# A Minibinder at the Surface of a MarR Family Regulator

The target was a bacterial transcriptional regulator of the MarR family, and the starting design was a 94-residue minibinder.

Target sequence: MEIDKVSLLILSILQESNATRPGTGMTLREIANEVNLSADRTYALITVSRKVWAMRDMGYVTSKLKTNKADMFYISAKGKEIREVLLSEE

Starting design: QPVRVRLSPDDYFDEFDLLKMQVRVLARVSERAEGEPGYERLSRLYDRYMRAADRAKRDGDYENALRLLRAARRVAREGRAIIERREREERRRQ

The binder's first helix lay across the target's helices, with Leu18, Met21 and Val25 covering a largely hydrophobic patch that included target Leu8, Leu9 and Ile13. Binder Arg6, Arg28 and Arg80 formed salt bridges with target Glu2, Glu34 and Glu16, respectively.

All structures were modeled, and each verdict on binding was a prediction drawn from those models, not a measurement. Every round made one substitution in the baseline, the best design up to that point.

## 1. Val5Leu

Val5, in the binder's first strand, rested against target Leu86. The modeled complex suggested that Val5Leu tightened binding, and it became the baseline. Leucine packed against target Ile3 instead, perhaps helped by its longer reach, while binder Arg24 gained a hydrogen bond to the backbone of target Ala39.

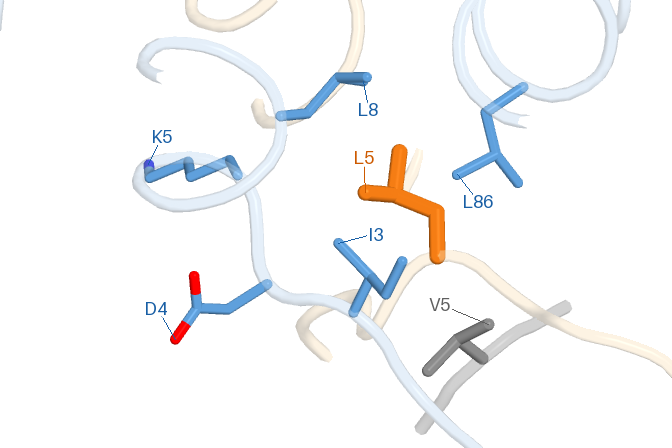
Val5Leu near target Ile3, Lys5, Leu8 and Leu86, with the old binder laid onto the new pose, the old side chain gray, the new one orange and target residues blue. Throughout, dashed lines are the polar contacts of just the one model drawn; the discussion ignores those that don't recur across predictions.

## 2. Arg4Ser

The neighboring binder residue, Arg4, only grazed target Met1. For the Arg4Ser variant, predicted affinity stayed about level, and the baseline was kept. Serine made only glancing contacts with target Met1, Glu2, Ile3 and Leu86, suggesting that neither side chain contributed much.

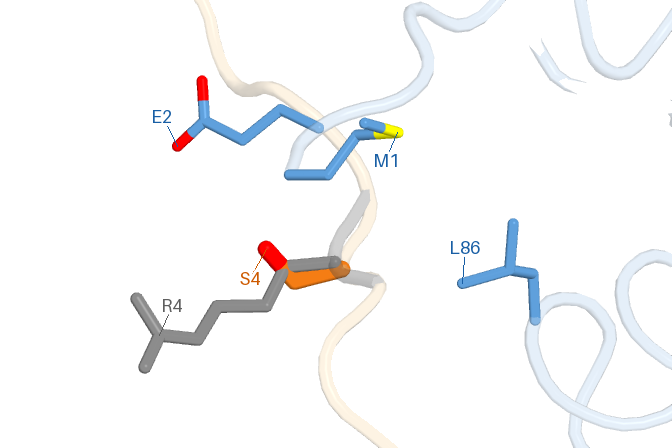
Arg4Ser beside target Met1, Glu2 and Leu86.

## 3. Val3Met

In the same binder strand, Val3 packed against target Ile82. Judged against the baseline, Val3Met conferred no real change in predicted binding and was not adopted. Methionine found no stable partner, so the valine's contact was probably dispensable.

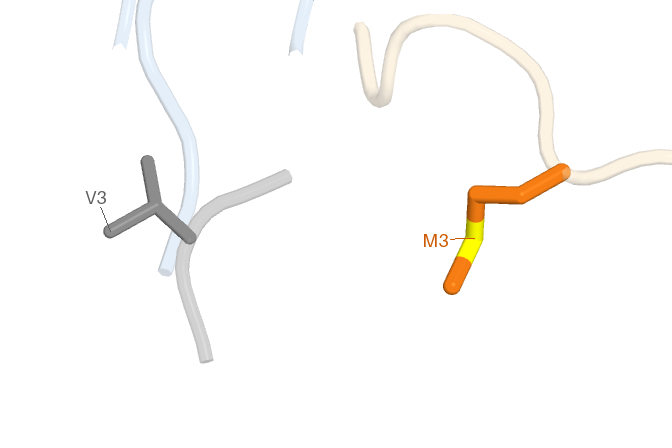
Val3Met, with the old binder laid onto the new pose and no target residue close enough to draw.

## 4. Arg28His

Arg28, on the binder's first helix, formed a salt bridge with target Glu34 and leaned on target Leu37. With Arg28His present, the binder's hold was predicted to loosen, and arginine stayed. Histidine still touched Leu37 but offered Glu34 only a hydrogen bond. Being shorter and mostly uncharged, it was probably a poorer partner for the carboxylate.

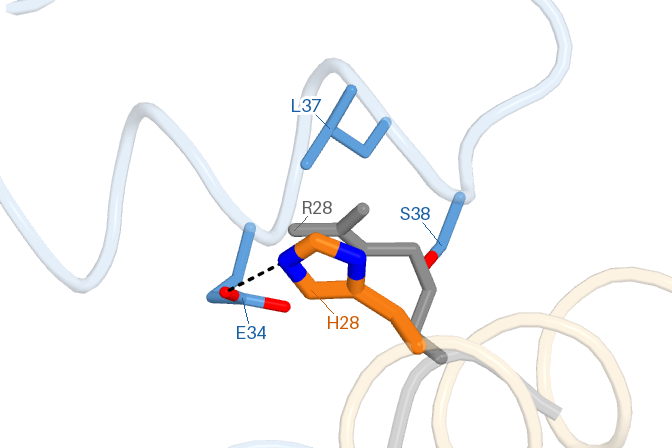
Arg28His with target Glu34, Leu37 and Ser38.

## 5. Leu18Pro

Earlier in that helix, binder Leu18 lay against target Lys5 and Leu8. Leu18Pro weakened predicted binding and was discarded. The variant could not be placed reliably on the target, leaving its contacts unknown. Proline lacks the amide hydrogen used in helical hydrogen bonding, so it may have distorted the helix as well as removing leucine's packing.

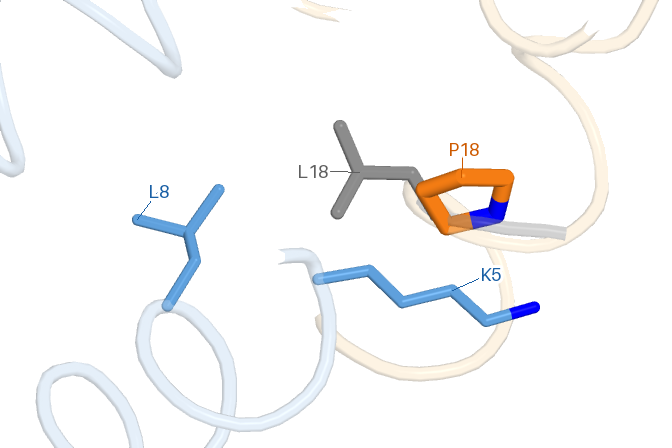
Leu18Pro near target Lys5 and Leu8.

## 6. Arg24Val

Binder Arg24, also on the first helix, hydrogen-bonded to the backbone of target Leu37 and Ala39 and packed against target Ser38. Modeling suggested that Arg24Val loosened binding greatly, and it was rejected. No trustworthy pose emerged. Arginine suits the exposed carbonyls at the end of a helix, and the short, nonpolar valine presumably could not replace it there.

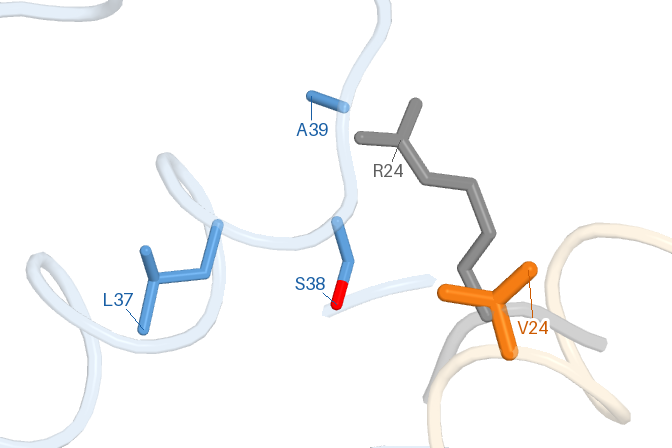
Arg24Val near target Leu37, Ser38 and Ala39.

## 7. Met21Ala

Met21 sat centrally on the binder's contact helix, touching target Lys5, Leu9 and Ala39. For the Met21Ala variant, predicted affinity rose, and the substitution joined Val5Leu in the baseline. The pose shifted: alanine packed against target Leu9 and Ser38, binder Phe13 gained contacts with target Lys5 and Val6, and binder Asp17 no longer lay near the like-charged target Asp40. Removing bulk probably let the binder settle into a better fit.

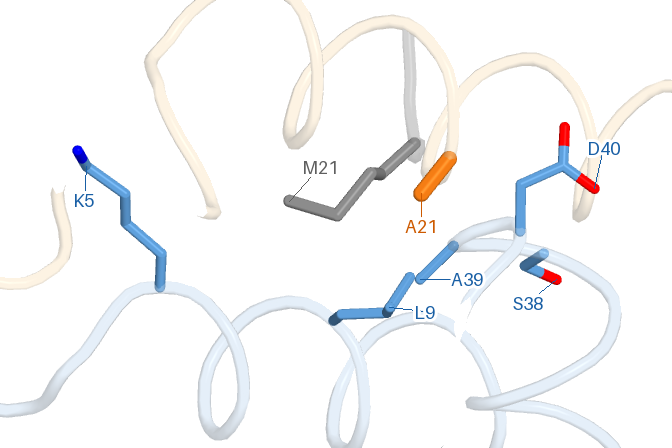
Met21Ala among target Lys5, Leu9, Ser38, Ala39 and Asp40.

## 8. Arg6Tyr

Binder Arg6, just beyond the first strand, shared a backbone hydrogen bond with target Ile3. Against the baseline, Arg6Tyr conferred diminished binding in the model and was dropped. Tyrosine kept that bond and added packing against target Glu2, Ile3 and Asp4, so lost contacts did not explain the result. A positive charge may simply have suited this acidic stretch better.

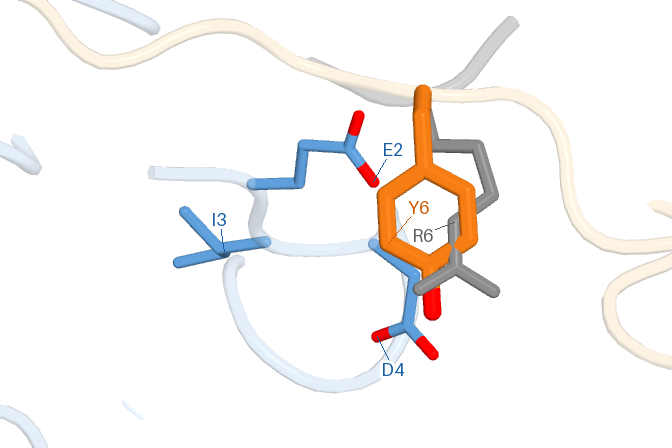
Arg6Tyr alongside target Glu2, Ile3 and Asp4.

## 9. Arg28Leu

Binder Arg28 now paired with target Glu34 and hydrogen-bonded to target Ser38. With Arg28Leu, the binder's hold was expected to loosen sharply, so arginine again remained. Leucine merely brushed both partners. The order of arginine, then histidine, then leucine suggested that polar bonding mattered here and that a full positive charge served best.

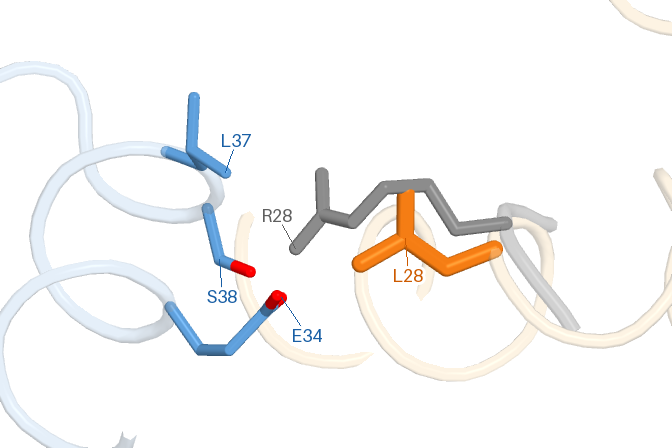
Arg28Leu with target Glu34, Leu37 and Ser38.

## 10. Arg4Phe

In this baseline, binder Arg4 made backbone hydrogen bonds with target Met1 and Ile3 and a salt bridge with target Glu2. Arg4Phe left predicted binding essentially unchanged and was not retained. Phenylalanine only skimmed Met1, and binder Val3 and Leu5 lost some packing. The contacts did not explain why these losses cost so little.

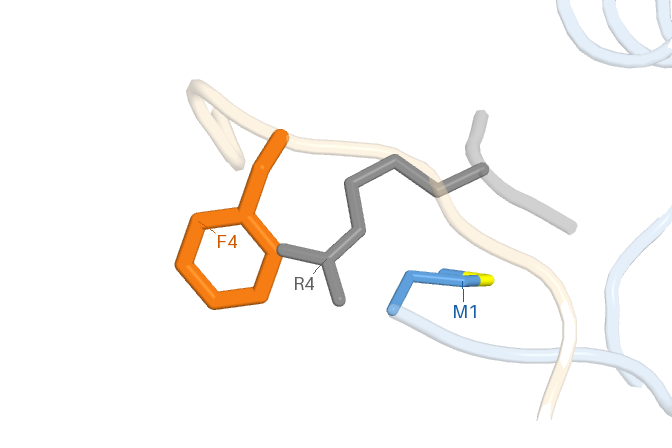
Arg4Phe near target Met1, with the old binder laid onto the new pose.

## 11. Ala21Tyr

Binder Ala21 nestled against target Leu9 and Ser38. The modeled complex indicated that Ala21Tyr loosened binding markedly, and alanine was kept. Tyrosine packed against target Leu9, Ala39 and Asp40 and hydrogen-bonded to Asp40. However, binder Leu5 lost target Lys5 and Leu8, and binder Phe13 lost target Val6. As with methionine, a large side chain seemed to gain local contacts at the expense of the overall fit.

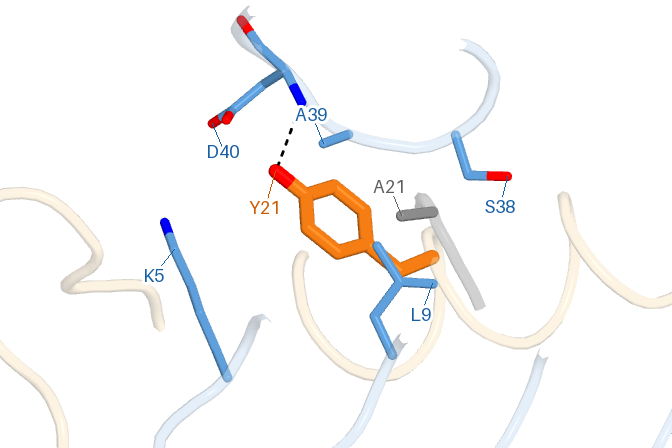
Ala21Tyr among target Lys5, Leu9, Ser38, Ala39 and Asp40.

## 12. Glu84Tyr

Glu84, on the binder's third helix, had no lasting contact with the target. For the Glu84Tyr variant, computed affinity rose, and the substitution was carried forward. Tyrosine had no lasting contact either, although binder Arg28 gained a hydrogen bond to the backbone of target Glu34 and packing against target Leu37. The benefit was probably indirect, and its cause remained unclear.

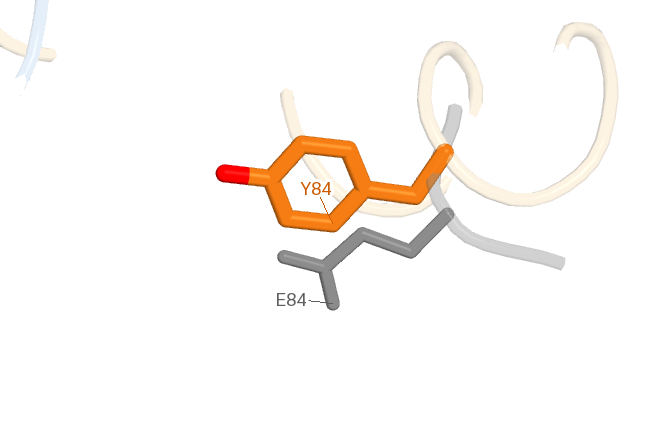
Glu84Tyr, with no target residue near enough to draw.

## 13. Pro2Asp

Near the binder's amino terminus, Pro2 made a backbone hydrogen bond with target Met1. Relative to the baseline, Pro2Asp conferred no appreciable change in modeled binding, and proline stayed. Aspartate lost steady contact with the target, but binder Leu5 and Leu7 picked up packing, which may have compensated.

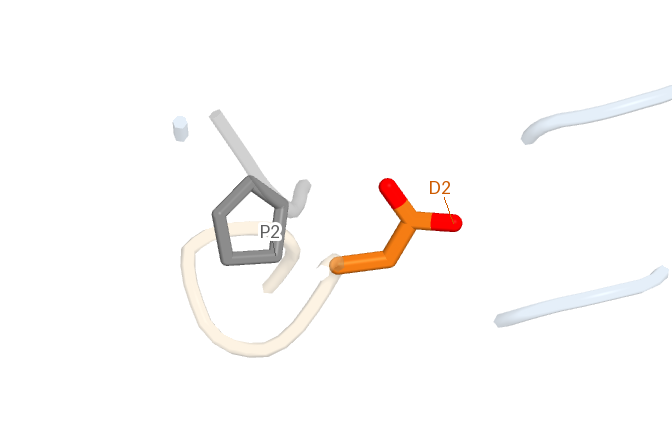
Pro2Asp, with no target residue within drawing range.

## 14. Arg4Ser

Serine was tried again at binder position 4, where arginine's backbone was bonded to target Met1 and Ile3. With Arg4Ser in place, the predicted hold remained about the same, and the baseline stood. Serine preserved both bonds, consistent with strand pairing that asked little of this side chain.

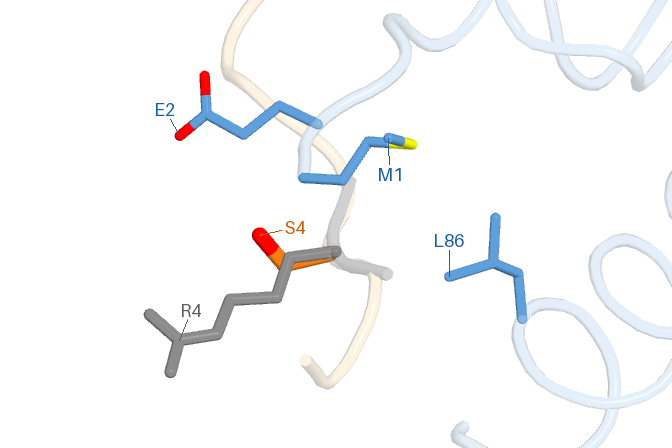
Arg4Ser next to target Met1, Glu2 and Leu86.

## 15. Lys20Val

Lys20, on the binder's first helix, formed a salt bridge with target Asp40. Lys20Val severely weakened predicted binding and was set aside. Valine made no consistent contact, and binder Arg24 lost its bond to the backbone of target Leu37. The missing charge and valine's poor fit in helices may both have contributed.

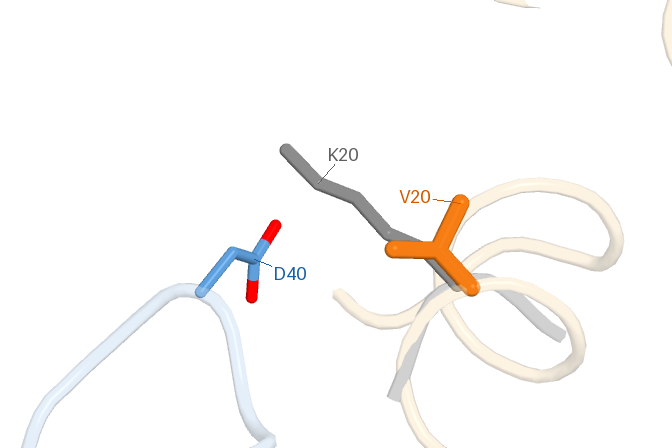
Lys20Val near target Asp40.

## 16. Asp14Val

Asp14, in the binder loop leading into the first helix, lightly touched target Lys5. The model suggested that Asp14Val loosened binding substantially, and it was not kept. Valine touched Lys5 just as lightly, but binder Phe13 lost its backbone bond to that lysine and its packing against target Lys5 and Val6. Aspartate often caps the start of a helix, and here it may have held the loop in position.

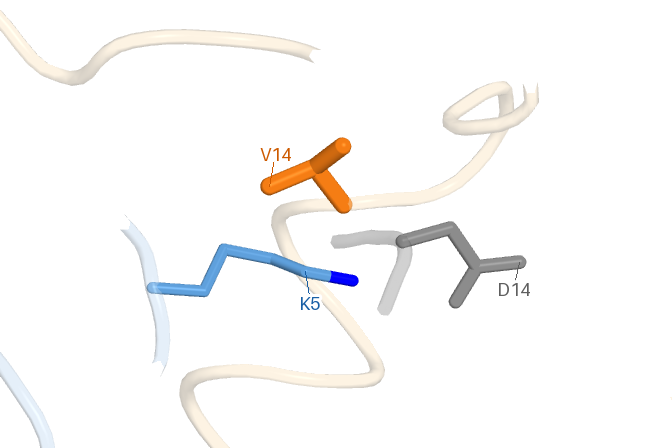
Asp14Val beside target Lys5.

## 17. Tyr12Pro

In the same binder loop, Tyr12 made only marginal contact with target Arg41. For the Tyr12Pro variant, predicted affinity rose, and it became the baseline. Proline's backbone accepted a hydrogen bond from Arg41, binder Phe13 packed against that arginine, and binder Asp11 paired with target Lys5. Proline may have stiffened the loop in a favorable shape, outweighing the loss of salt bridges from binder Lys20 and Arg24 to target Asp40.

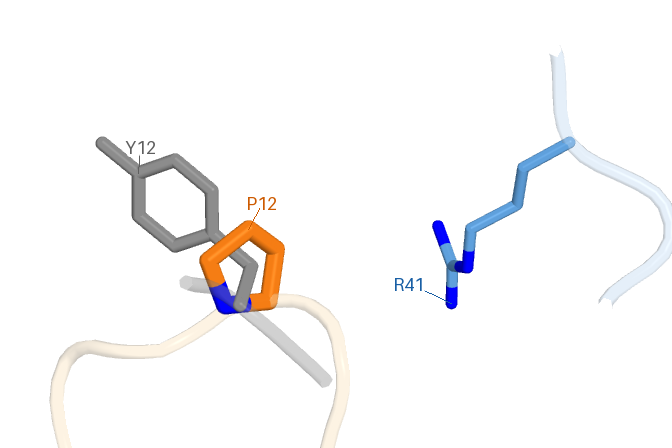
Tyr12Pro beside target Arg41.

## What the target asked of a binder

The best design combined Val5Leu, Tyr12Pro, Met21Ala and Glu84Tyr. It was predicted to bind far better than the start, with a confidently modeled interface.

Final design: QPVRLRLSPDDPFDEFDLLKAQVRVLARVSERAEGEPGYERLSRLYDRYMRAADRAKRDGDYENALRLLRAARRVAREGRAIIYRREREERRRQ

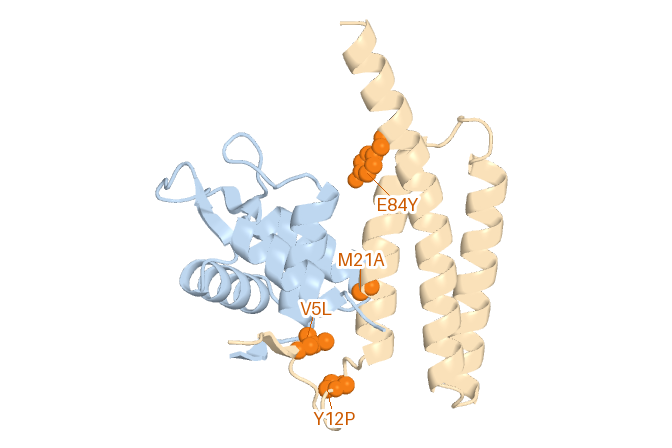
The final complex, with the target pale blue, the binder pale orange and side chains that differ from the start shown as orange spheres.

The predictions favored a closely seated helix with a small side chain at binder position 21, facing target Leu9, and leucine at 18. They also favored arginine at 24 for the target backbone around Leu37, arginine at 28 for target Glu34, and lysine over valine at 20. Binder Gln22, Val25, Val29 and Arg80 completed the contact with target Ser12, Ile13 and Glu16, but were never varied.

Ahead of the helix, the models preferred binder Leu5 for packing, Arg6 near target Glu2 and Asp4, and Pro12 and Asp14 flanking Phe13, which lay against target Lys5, Val6 and Arg41. Binder positions 2 to 4 tolerated the substitutions tried, and tyrosine at 84 helped without steady contact. The predictions argued against bulk at 21, proline at 18, valine at 14, and uncharged replacements at 6, 20, 24 and 28.